# Editing an antibody Fv against a Nocardia phosphopantetheine-binding protein

The most distinctive residue of this site is a serine in an Asp-Ser-Ile motif, the kind of serine to which carrier proteins attach their phosphopantetheine arm. The target was a phosphopantetheine-binding protein from Nocardia, possibly a single domain of it, and the binder was an antibody Fv. All structures and binding changes described here were computed, and none was checked by experiment.

Target sequence: MSERSLSGTAAETIVREALRGFADEAQIRGIEPDEPIREILELDSIDYLTFVERVSAALGERIDEEQYPPVATIRSWTQLVGEMGGGPGDQAPADGDR

Starting design: VH: QVQLQESGPGLVKPSETLSLTCTVSGGSSPDDVEFLGWIRQPPGKGLEWIGSIFNGRSTFYNPSLKSRVTISVDTSKNQFSLKMNSMTAADTAVYYCARETFRYYFDSSERRKELKSYWGQGTLVTVSS VL: QSALTQPPSVSGAPGQRVAISCTGSSANIGGGNSVHWYQQLPRTAPKLLIYGNSNRASGVPDRFSGSQSGTSASLVITGLQPEDEADYFCQSAEFITMNSVFGTGTKVTVL

The predicted pose of the binder on its target:
């Protein structure tokens, strides 16, 4: 089993569940991976902070503003979550994270 | 039914550190998001946000105060605290603690955000020699 | 940082309409941050009145309404009552820094 495929599925689930309450469940499931979620859901600063804190809580990791994807999409956040969730198969060259 | 109560000294000497604690009692929150914050009001003047802690994890501070303010939480005691260094007479104010929560829901197919706001009674802190 | 600008006072007779402006900038209200309004009765803590630009908090009468346009927000009180005599503050967060700022405050006097 590929480490990336299981981590990617779990990571995407975390991201989509963190959008709860911003749209109904069917709408959240239907968001395409590259759609800009802040724009299509009209998230204000506190809404977006709420989303980030939900992702952070699910990971058990602090997410600093410097780490936010430049464009918030299901794909970009899923990639970040997968990297921070830290399977050995992720982008983990010994010196690259610092 | 949520109640907040500030506690701490009413008098602080110049250059010393203010330490206040807010005790939160009553009810659990089904809400998705929580800010715990400190706001002050100099006598006869307006409100100034000092800082907040979001979901017990992320802190945000007023940039004009950031260098001398620390907010912390003690979840085992249902308390959160303010420390403010280097107090001066300009810091004389009523200090409020507050709890603000958000719940997201739909109403007639519109997304809505319900905000609840709870404030302590305030405690006067005087900075005087 | 800079407070949101409000008129220092407004007044009206019972039954009249008063409006309180709250002027910010593109860095806060104009950047899409929500505006909240607080009522502060004399010698008491502020109480939430309006949140999310236009939503009334629980127990707030229909005569209070809020709106936002551009870089400004407005609180309107219709059917002014003697118990509405209080200080009113708007609040918004700065768009990028999440800094919360209050307005300068408006005293409403009922004549």
């Amino acid at each position: 089993m590929s480490e990336r495929s299981l981590s990617g599925t779990a990571a995407e689930t975390i991201v989509r569940e963190a959008l709860r309450g911003f749209a109904d469940e069917a709408q959240i499931r239907g968001i395409e991976p590259d759609e800009p979620i802040r724009e299509i859901l009209e998230l204000d600063s506190i809404d977006y902070l709420t989303f980030v804190e939900r992702v952070s809580a699910a990971l058990g990791e602090r997410i600093d503003e410097e780490q936010y994807p430049p464009v918030a999409t299901i794909r970009s956040w899923t990639q970040l979550v997968g990297e921070m969730g830290g399977g050995p198969g992720d982008q983990a060259p010994a010196d690259g994270d610092r | 039914q949520v109640q907040l109560q500030e506690s701490g000294p009413g008098l602080v000497k110049p250059s010393e550190t203010l330490s206040l604690t807010c005790t939160v009692s009553g009810g659990s929150s089904p809400d998705d998001v929580e800010f715990l914050g400190w706001i002050r009001q100099p006598p006869g003047k307006g409100l100034e946000w000092i800082g907040s802690i979001f979901n017990g994890r992320s802190t945000f501070y007023n940039p004009s105060l950031k260098s001398r303010v620390t907010i912390s939480v003690d979840t085992s005691k249902n308390q959160f605290s303010l420390k403010m260094n280097s107090m001066t007479a300009a810091d004389t104010a009523v200090y409020y603690c507050a709890r603000e929560t958000f719940r997201y829901y739909f109403d007639s197919s519109e997304r809505r955000k319900e905000l609840k706001s709870y404030w302590g009674q305030g405690t006067l802190v005087t900075v005087s020699s | 940082q800079s407070a949101l600008t409000q008129p220092p006072s407004v007044s009206g007779a019972p039954g009249q309409r008063v409006a309180i402006s709250c002027t910010g900038s593109s860095a806060n209200i104009g950047g899409g941050n929500s505006v909240h309004w607080y009522q502060q009765l004399p010698r008491t803590a502020p109480k939430l009145l309006i949140y999310g630009n236009s939503n009334r908090a629980s127990g707030v009468p229909d005569r209070f309404s809020g709106s936002q346009s551009g870089t400004s927000a407005s609180l309107v009180i219709t059917g002014l009552q003697p118990e509405d005599e209080a200080d009113y503050f708007c609040q918004s967060a700065e768009f990028i820094t999440m800094n919360s700022v209050f307005g300068t405050g408006t005293k409403v006097t009922v004549l």

Binder residues are marked HC for the heavy chain or LC for the light chain, and unmarked residues belong to the target. Numbering runs sequentially along each chain and follows no antibody scheme.

The site centered on a helical stretch from Ser45 to Arg54, flanked by loops carrying Phe22 and Asp44. In the starting model, CDR-H2 lay against Leu49, Thr50 and Glu53, while CDR-H3 reached Phe22, Asp44, Ile46 and Asp47. Each step edited the running best, initially the starting design, and was compared with it.

## 1. HC Phe54 to Tyr and HC Lys113 to Thr

HC Phe54, in CDR-H2, rested against Leu49, Thr50 and Glu53. HC Lys113, in CDR-H3, formed salt bridges with Asp44 and Asp47. Changing them to Tyr and Thr was predicted to impair binding severely.

The model could not place this variant reliably, so its contacts were unknown. Threonine cannot supply the charge those aspartates had paired with, and the tyrosine hydroxyl may have been hard to accommodate, but the two effects could not be separated.

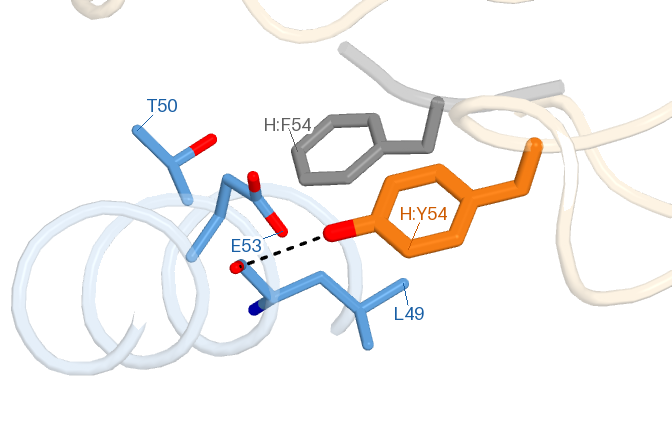
HC Phe54 to Tyr beside Leu49, Thr50 and Glu53, with the old side chain in gray, the new one in orange and target residues in blue. The close-ups each come from a single predicted structure, whose polar contacts are dashed; the text goes by what most predictions agree on, which may be fewer bonds.

## 2. HC Phe54 to Tyr and HC Phe60 to Met

The same tyrosine was paired with methionine at HC Phe60, another CDR-H2 ring that leaned on Leu49. This design ranked worse than the running best.

Again no trustworthy pose emerged. Both edits altered the cover over Leu49, which may have suited plain phenyl rings, although either one could have caused the loss.

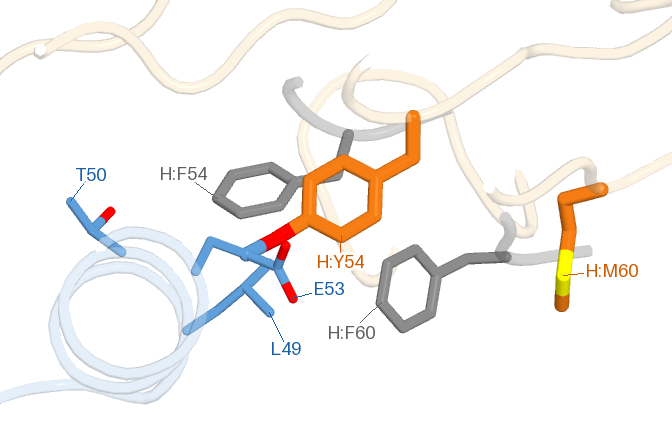
HC Phe54 to Tyr and HC Phe60 to Met, shown with Leu49, Thr50 and Glu53.

## 3. HC Asp32 to Phe and HC Asn55 to His

HC Asp32, in CDR-H1, had no lasting contact with the target, and HC Asn55, in CDR-H2, only grazed Glu53. With Phe and His in their places, the Fv was less likely to bind, by the model.

Its placement was too uncertain to explain the result. Both edits put rings where smaller polar residues had been, so crowding was one possibility.

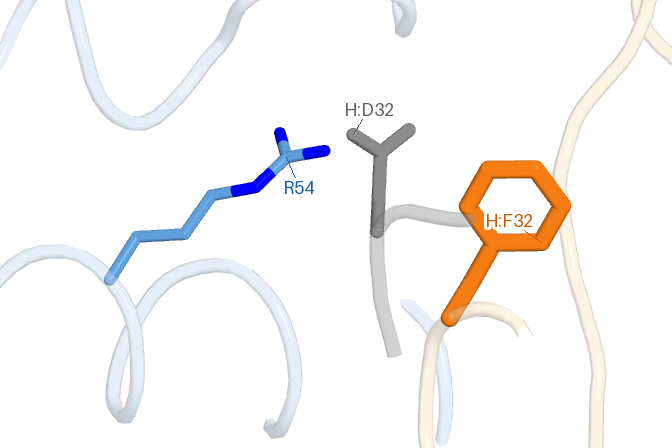
HC Asp32 to Phe, shown with Arg54.

## 4. LC Asn33 to Asp

LC Asn33, in CDR-L1, made no consistent contact with the target. Its replacement by aspartate was predicted to improve binding, and the variant became the running best.

LC Asp33 sat against Ser45 and hydrogen-bonded to both its side chain and its backbone. A carboxylate is well suited to a serine hydroxyl and to an exposed backbone NH at the start of a helix, which probably outweighed the nearby negative charge of Asp44.

Elsewhere, LC Phe95 gained a backbone hydrogen bond with Arg38, HC Phe35 met Leu49 and HC Lys113 met Ile46. A few contacts disappeared, including the hydrogen bond from HC Ser58 to Glu53.

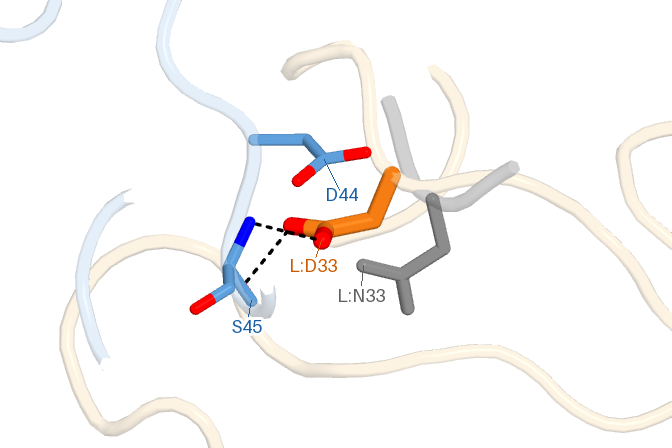
LC Asn33 to Asp, shown with Asp44 and Ser45.

## 5. HC Phe35 to Leu and HC Asp107 to Ser

HC Phe35, in CDR-H1, lay against Ile46 and Leu49, whereas HC Asp107, in CDR-H3, did not engage the target. The variant with Leu and Ser scored above the running best, and both edits were carried forward.

HC Leu35 only brushed Ile46 and HC Ser107 remained out of contact, but HC Phe54 now reached Ile46. The smaller side chain may have let its neighbors settle, or losing a negative charge may have helped against an acidic site. Neither edit was tested alone.

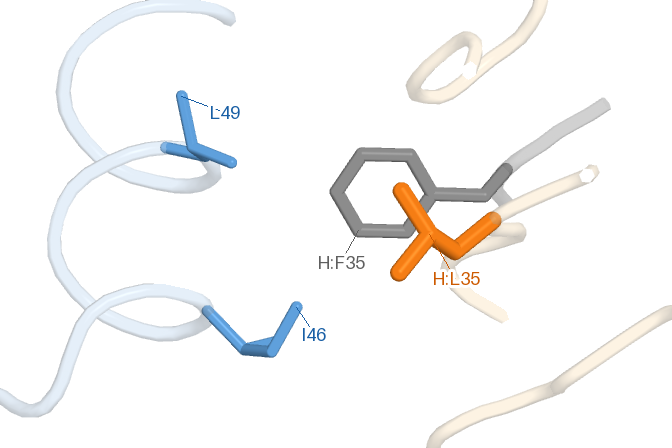
HC Phe35 to Leu, shown with Ile46 and Leu49.

## 6. HC Leu35 to Met and HC Ser58 to Thr

HC Leu35 was marginally in contact with Ile46, as was HC Ser58, in CDR-H2, with Ile63 and Tyr68. Moving to Met and Thr gave a design that ranked better and took over as the running best.

HC Met35 lightly touched Ile46 and Leu49, HC Thr58 skimmed Tyr68, and HC Phe54 lost its contact with Ile46. These small shifts did not explain the gain or show which edit produced it.

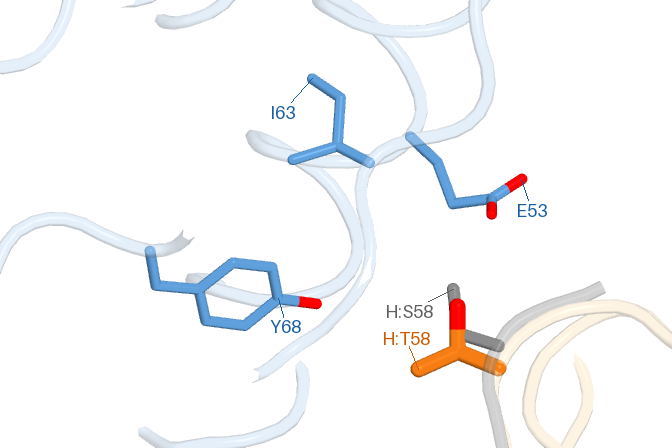
HC Ser58 to Thr, shown with Glu53, Ile63 and Tyr68.

## 7. LC Met98 to Gln

LC Met98, in CDR-L3, nestled among Ser45, Tyr48, Leu49 and Tyr68. Glutamine at this position was predicted to impair binding.

LC Gln98 kept Leu49 and hydrogen-bonded to Ser45, but it lost both tyrosines. LC Phe95 gained contacts from Leu43 to Ser45, while some heavy-chain contacts fell away. The largely hydrophobic patch apparently suited a thioether better than a polar amide of similar length, even one that found a hydrogen bond.

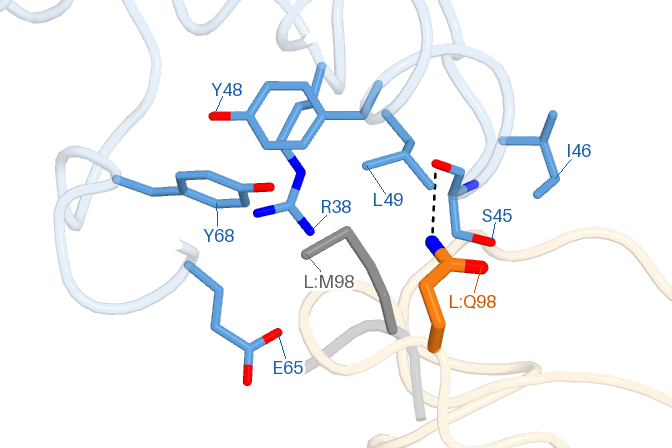
LC Met98 to Gln among target residues including Ser45, Tyr48, Leu49 and Tyr68.

## 8. HC Arg103 to Phe and LC Met98 to Gln

HC Arg103, in CDR-H3, had no stable target contact. It became Phe, while glutamine again replaced LC Met98 in the patch by Tyr48 and Tyr68. The pair scored far below the running best.

LC Gln98 touched only Ser45 and Leu49, and HC Phe103 found no partner. The drop exceeded that for glutamine alone, suggesting that the arginine mattered indirectly, perhaps through loop shape or overall charge.

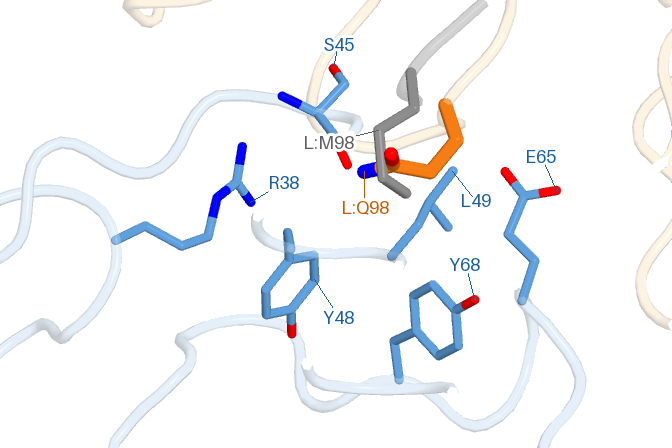
LC Met98 to Gln, with Ser45, Tyr48, Leu49 and Tyr68 among the residues drawn.

## 9. HC Arg111 to Asn and LC Met98 to Gln

HC Arg111, in CDR-H3, lay on Phe22 and hydrogen-bonded to the backbones of Phe22, Leu41 and Glu42. It was changed to Asn, together with the same glutamine in place of LC Met98. By the model, this variant was about as likely to bind as the running best, which was retained.

HC Asn111 lost the arginine's contacts, LC Gln98 again missed the tyrosines, and HC Tyr104 lost some of its hold on Asp47. However, HC Arg112 moved onto Phe22. That may have compensated in part, but the contacts did not explain why the pair fared better than glutamine alone.

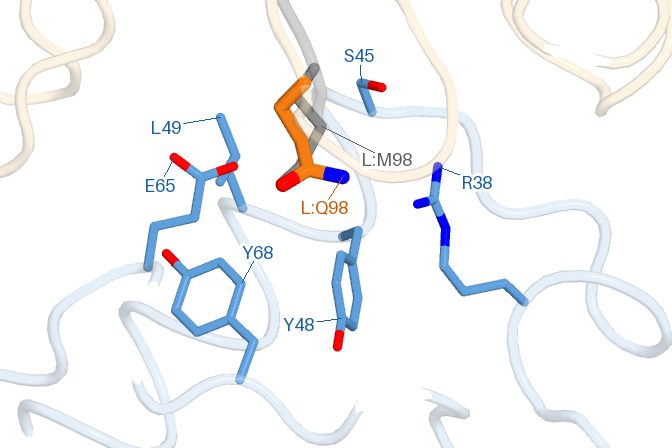
LC Met98 to Gln, shown with Arg38, Ser45, Tyr48, Leu49, Glu65 and Tyr68.

## 10. HC Phe54 to Met and HC Asn55 to Gln

HC Phe54 spanned Leu49, Thr50 and Glu53, and its neighbor HC Asn55 was at the fringe of Glu53. Substituting Met and Gln made the design rank worse.

HC Met54 kept Leu49 and Glu53 but not Thr50, and HC Gln55 settled against Glu53. HC Lys66 gained a salt bridge with Glu65, which HC Phe60 no longer touched. A flexible chain may have covered the helix less well than a flat ring, though the glutamine could also have contributed.

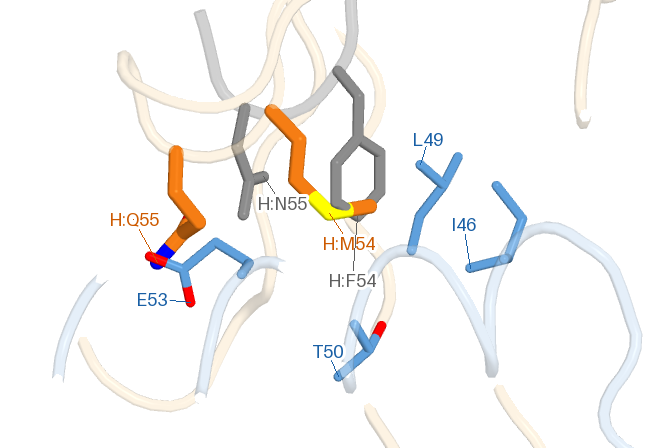
HC Phe54 to Met and HC Asn55 to Gln, shown with Ile46, Leu49, Thr50 and Glu53.

## 11. LC Gly31 to Ala

LC Gly31, in CDR-L1, stood clear of the target. Alanine there left predicted binding essentially unchanged and was not adopted.

The added methyl group found no target contact, so the position seemed to tolerate it without benefit.

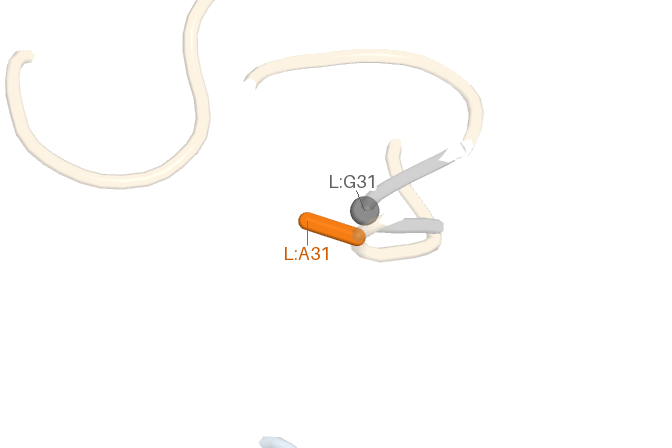
LC Gly31 to Ala, with no target residue near enough to be drawn.

## 12. HC Phe54 to Leu and LC Gly32 to Ser

Leucine replaced the HC Phe54 ring over Leu49, Thr50 and Glu53, and serine replaced LC Gly32, which just reached Asp44 from CDR-L1. The result was much less likely to bind, by the model.

The Fv shifted on the target. HC Leu54 touched Ile46, Leu49 and Glu53, while LC Ser32 had no steady partner. HC Arg57 lost its salt bridge with Glu53 and its backbone hydrogen bond with Arg62. New contacts, including a hydrogen bond from HC Asn55 to Thr50, evidently did not make up the difference.

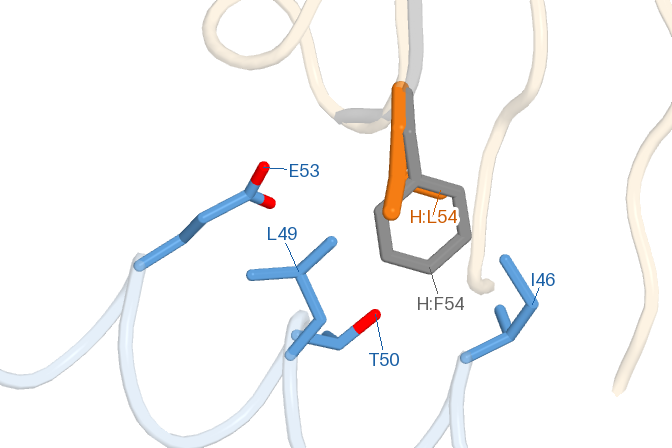
HC Phe54 to Leu near Ile46, Leu49, Thr50 and Glu53, with the old binder laid onto the new pose.

## 13. HC Phe54 to Leu

Here leucine alone replaced HC Phe54 on the Leu49, Thr50 and Glu53 surface. It ranked far worse than the running best.

HC Leu54 retained only Leu49, and HC Phe60 let go of Glu65 as HC Lys66 paired with it. This edit was therefore enough to cause a large predicted loss without the light-chain serine. Hydrophobicity alone seemed insufficient, and the breadth of the phenyl ring was probably needed to span the helix face.

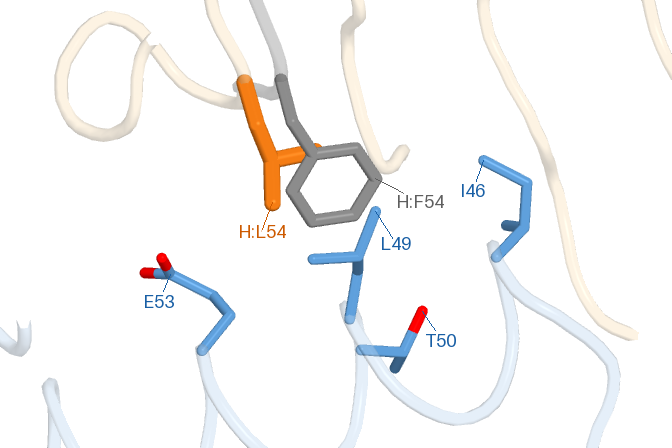
HC Phe54 to Leu, shown with Ile46, Leu49, Thr50 and Glu53.

## 14. HC Ser108 to Asp

HC Ser108, in CDR-H3, formed no persistent contact with the target. The aspartate variant scored about level with the running best and was not kept.

HC Asp108 also stayed off the surface, probably too far from the target's acidic groups for its charge to matter.

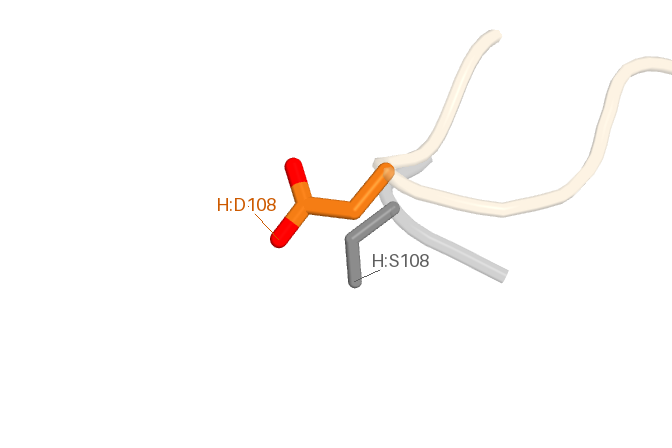
HC Ser108 to Asp, with no target residue within drawing range.

## 15. LC Thr97 to Glu

LC Thr97, in CDR-L3, made glancing contact with Glu65. Changing it to glutamate was predicted to impair binding.

LC Glu97 remained at the edge of Glu65, and LC Asp33 no longer sat as closely against Ser45. Repulsion between the two glutamates was a plausible cause, perhaps by nudging the light chain out of position.

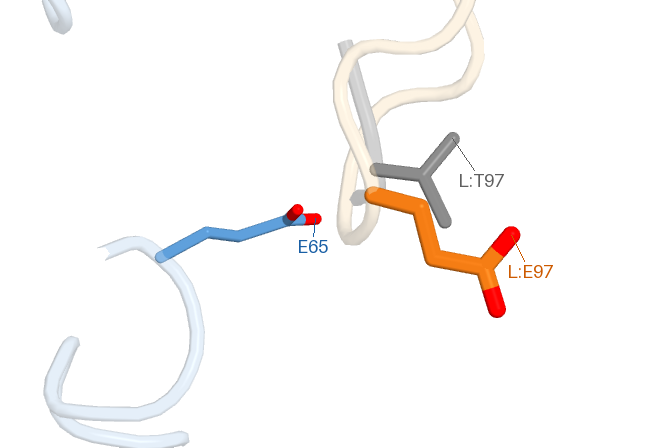
LC Thr97 to Glu, shown with Glu65.

## 16. HC Thr59 to Asp and LC Thr97 to Gly

HC Thr59, in CDR-H2, and LC Thr97 both bordered Glu65 loosely. With Asp and Gly in their places, the design scored far below the running best.

Neither new residue held a target contact. LC Asp33 lost its hold on Ser45 entirely, although LC Glu94 came against Ser45 and LC Phe95 against Ile46. An acid near Glu65 or a more flexible CDR-L3 could each have disturbed the Ser45 hydrogen bonds.

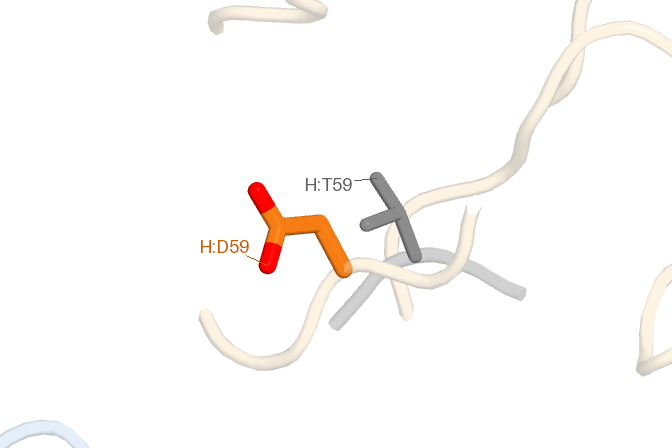
HC Thr59 to Asp, with no target residue close enough to appear.

## The best design and what the target wants

The best design overall came from step 6. It carried LC Asn33 to Asp, HC Phe35 to Met, HC Ser58 to Thr and HC Asp107 to Ser. It ranked far better than the start, and its interface was modelled with confidence.

Final design: VH: QVQLQESGPGLVKPSETLSLTCTVSGGSSPDDVEMLGWIRQPPGKGLEWIGSIFNGRTTFYNPSLKSRVTISVDTSKNQFSLKMNSMTAADTAVYYCARETFRYYFSSSERRKELKSYWGQGTLVTVSS VL: QSALTQPPSVSGAPGQRVAISCTGSSANIGGGDSVHWYQQLPRTAPKLLIYGNSNRASGVPDRFSGSQSGTSASLVITGLQPEDEADYFCQSAEFITMNSVFGTGTKVTVL

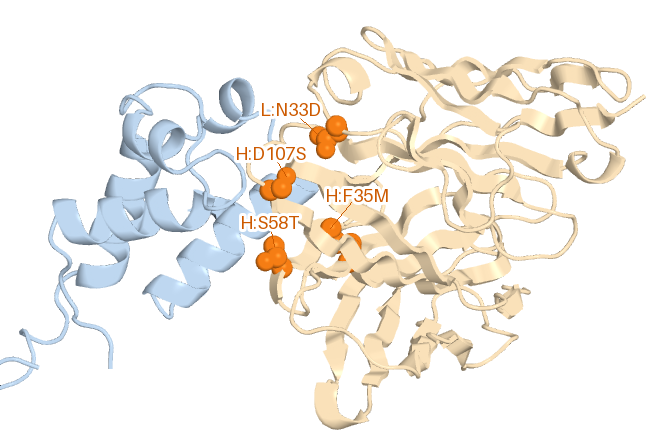
The whole final complex, with the target in pale blue, the binder in pale orange and the side chains that differ from the start as orange spheres.

The predictions favored three features most clearly, each supported by a single edit. Ser45 wanted a hydrogen-bond acceptor, supplied by LC Asp33. The helix face at Leu49, Thr50 and Glu53 wanted a broad phenyl ring, supplied by HC Phe54. The patch of Tyr48, Leu49 and Tyr68 wanted a nonpolar chain, supplied by LC Met98.

Around these, the modelled interface paired acids with bases: HC Lys113 with Asp44 and Asp47, and HC Arg57 with Glu53. Aromatic residues covered the rest, with HC Phe60 on Leu49, HC Phe102 on Ile46, HC Tyr104 and HC Phe106 on Phe22, and LC Phe95 on Arg38. These roles rested mainly on contacts, which could mislead: HC Arg111 was well connected yet replaceable in one combination, while HC Arg103 had no steady contact yet appeared to matter.

The predictions argued against replacing HC Phe54, putting a polar amide at LC position 98, placing acids near Glu65, and making edits that pull LC Asp33 away from Ser45.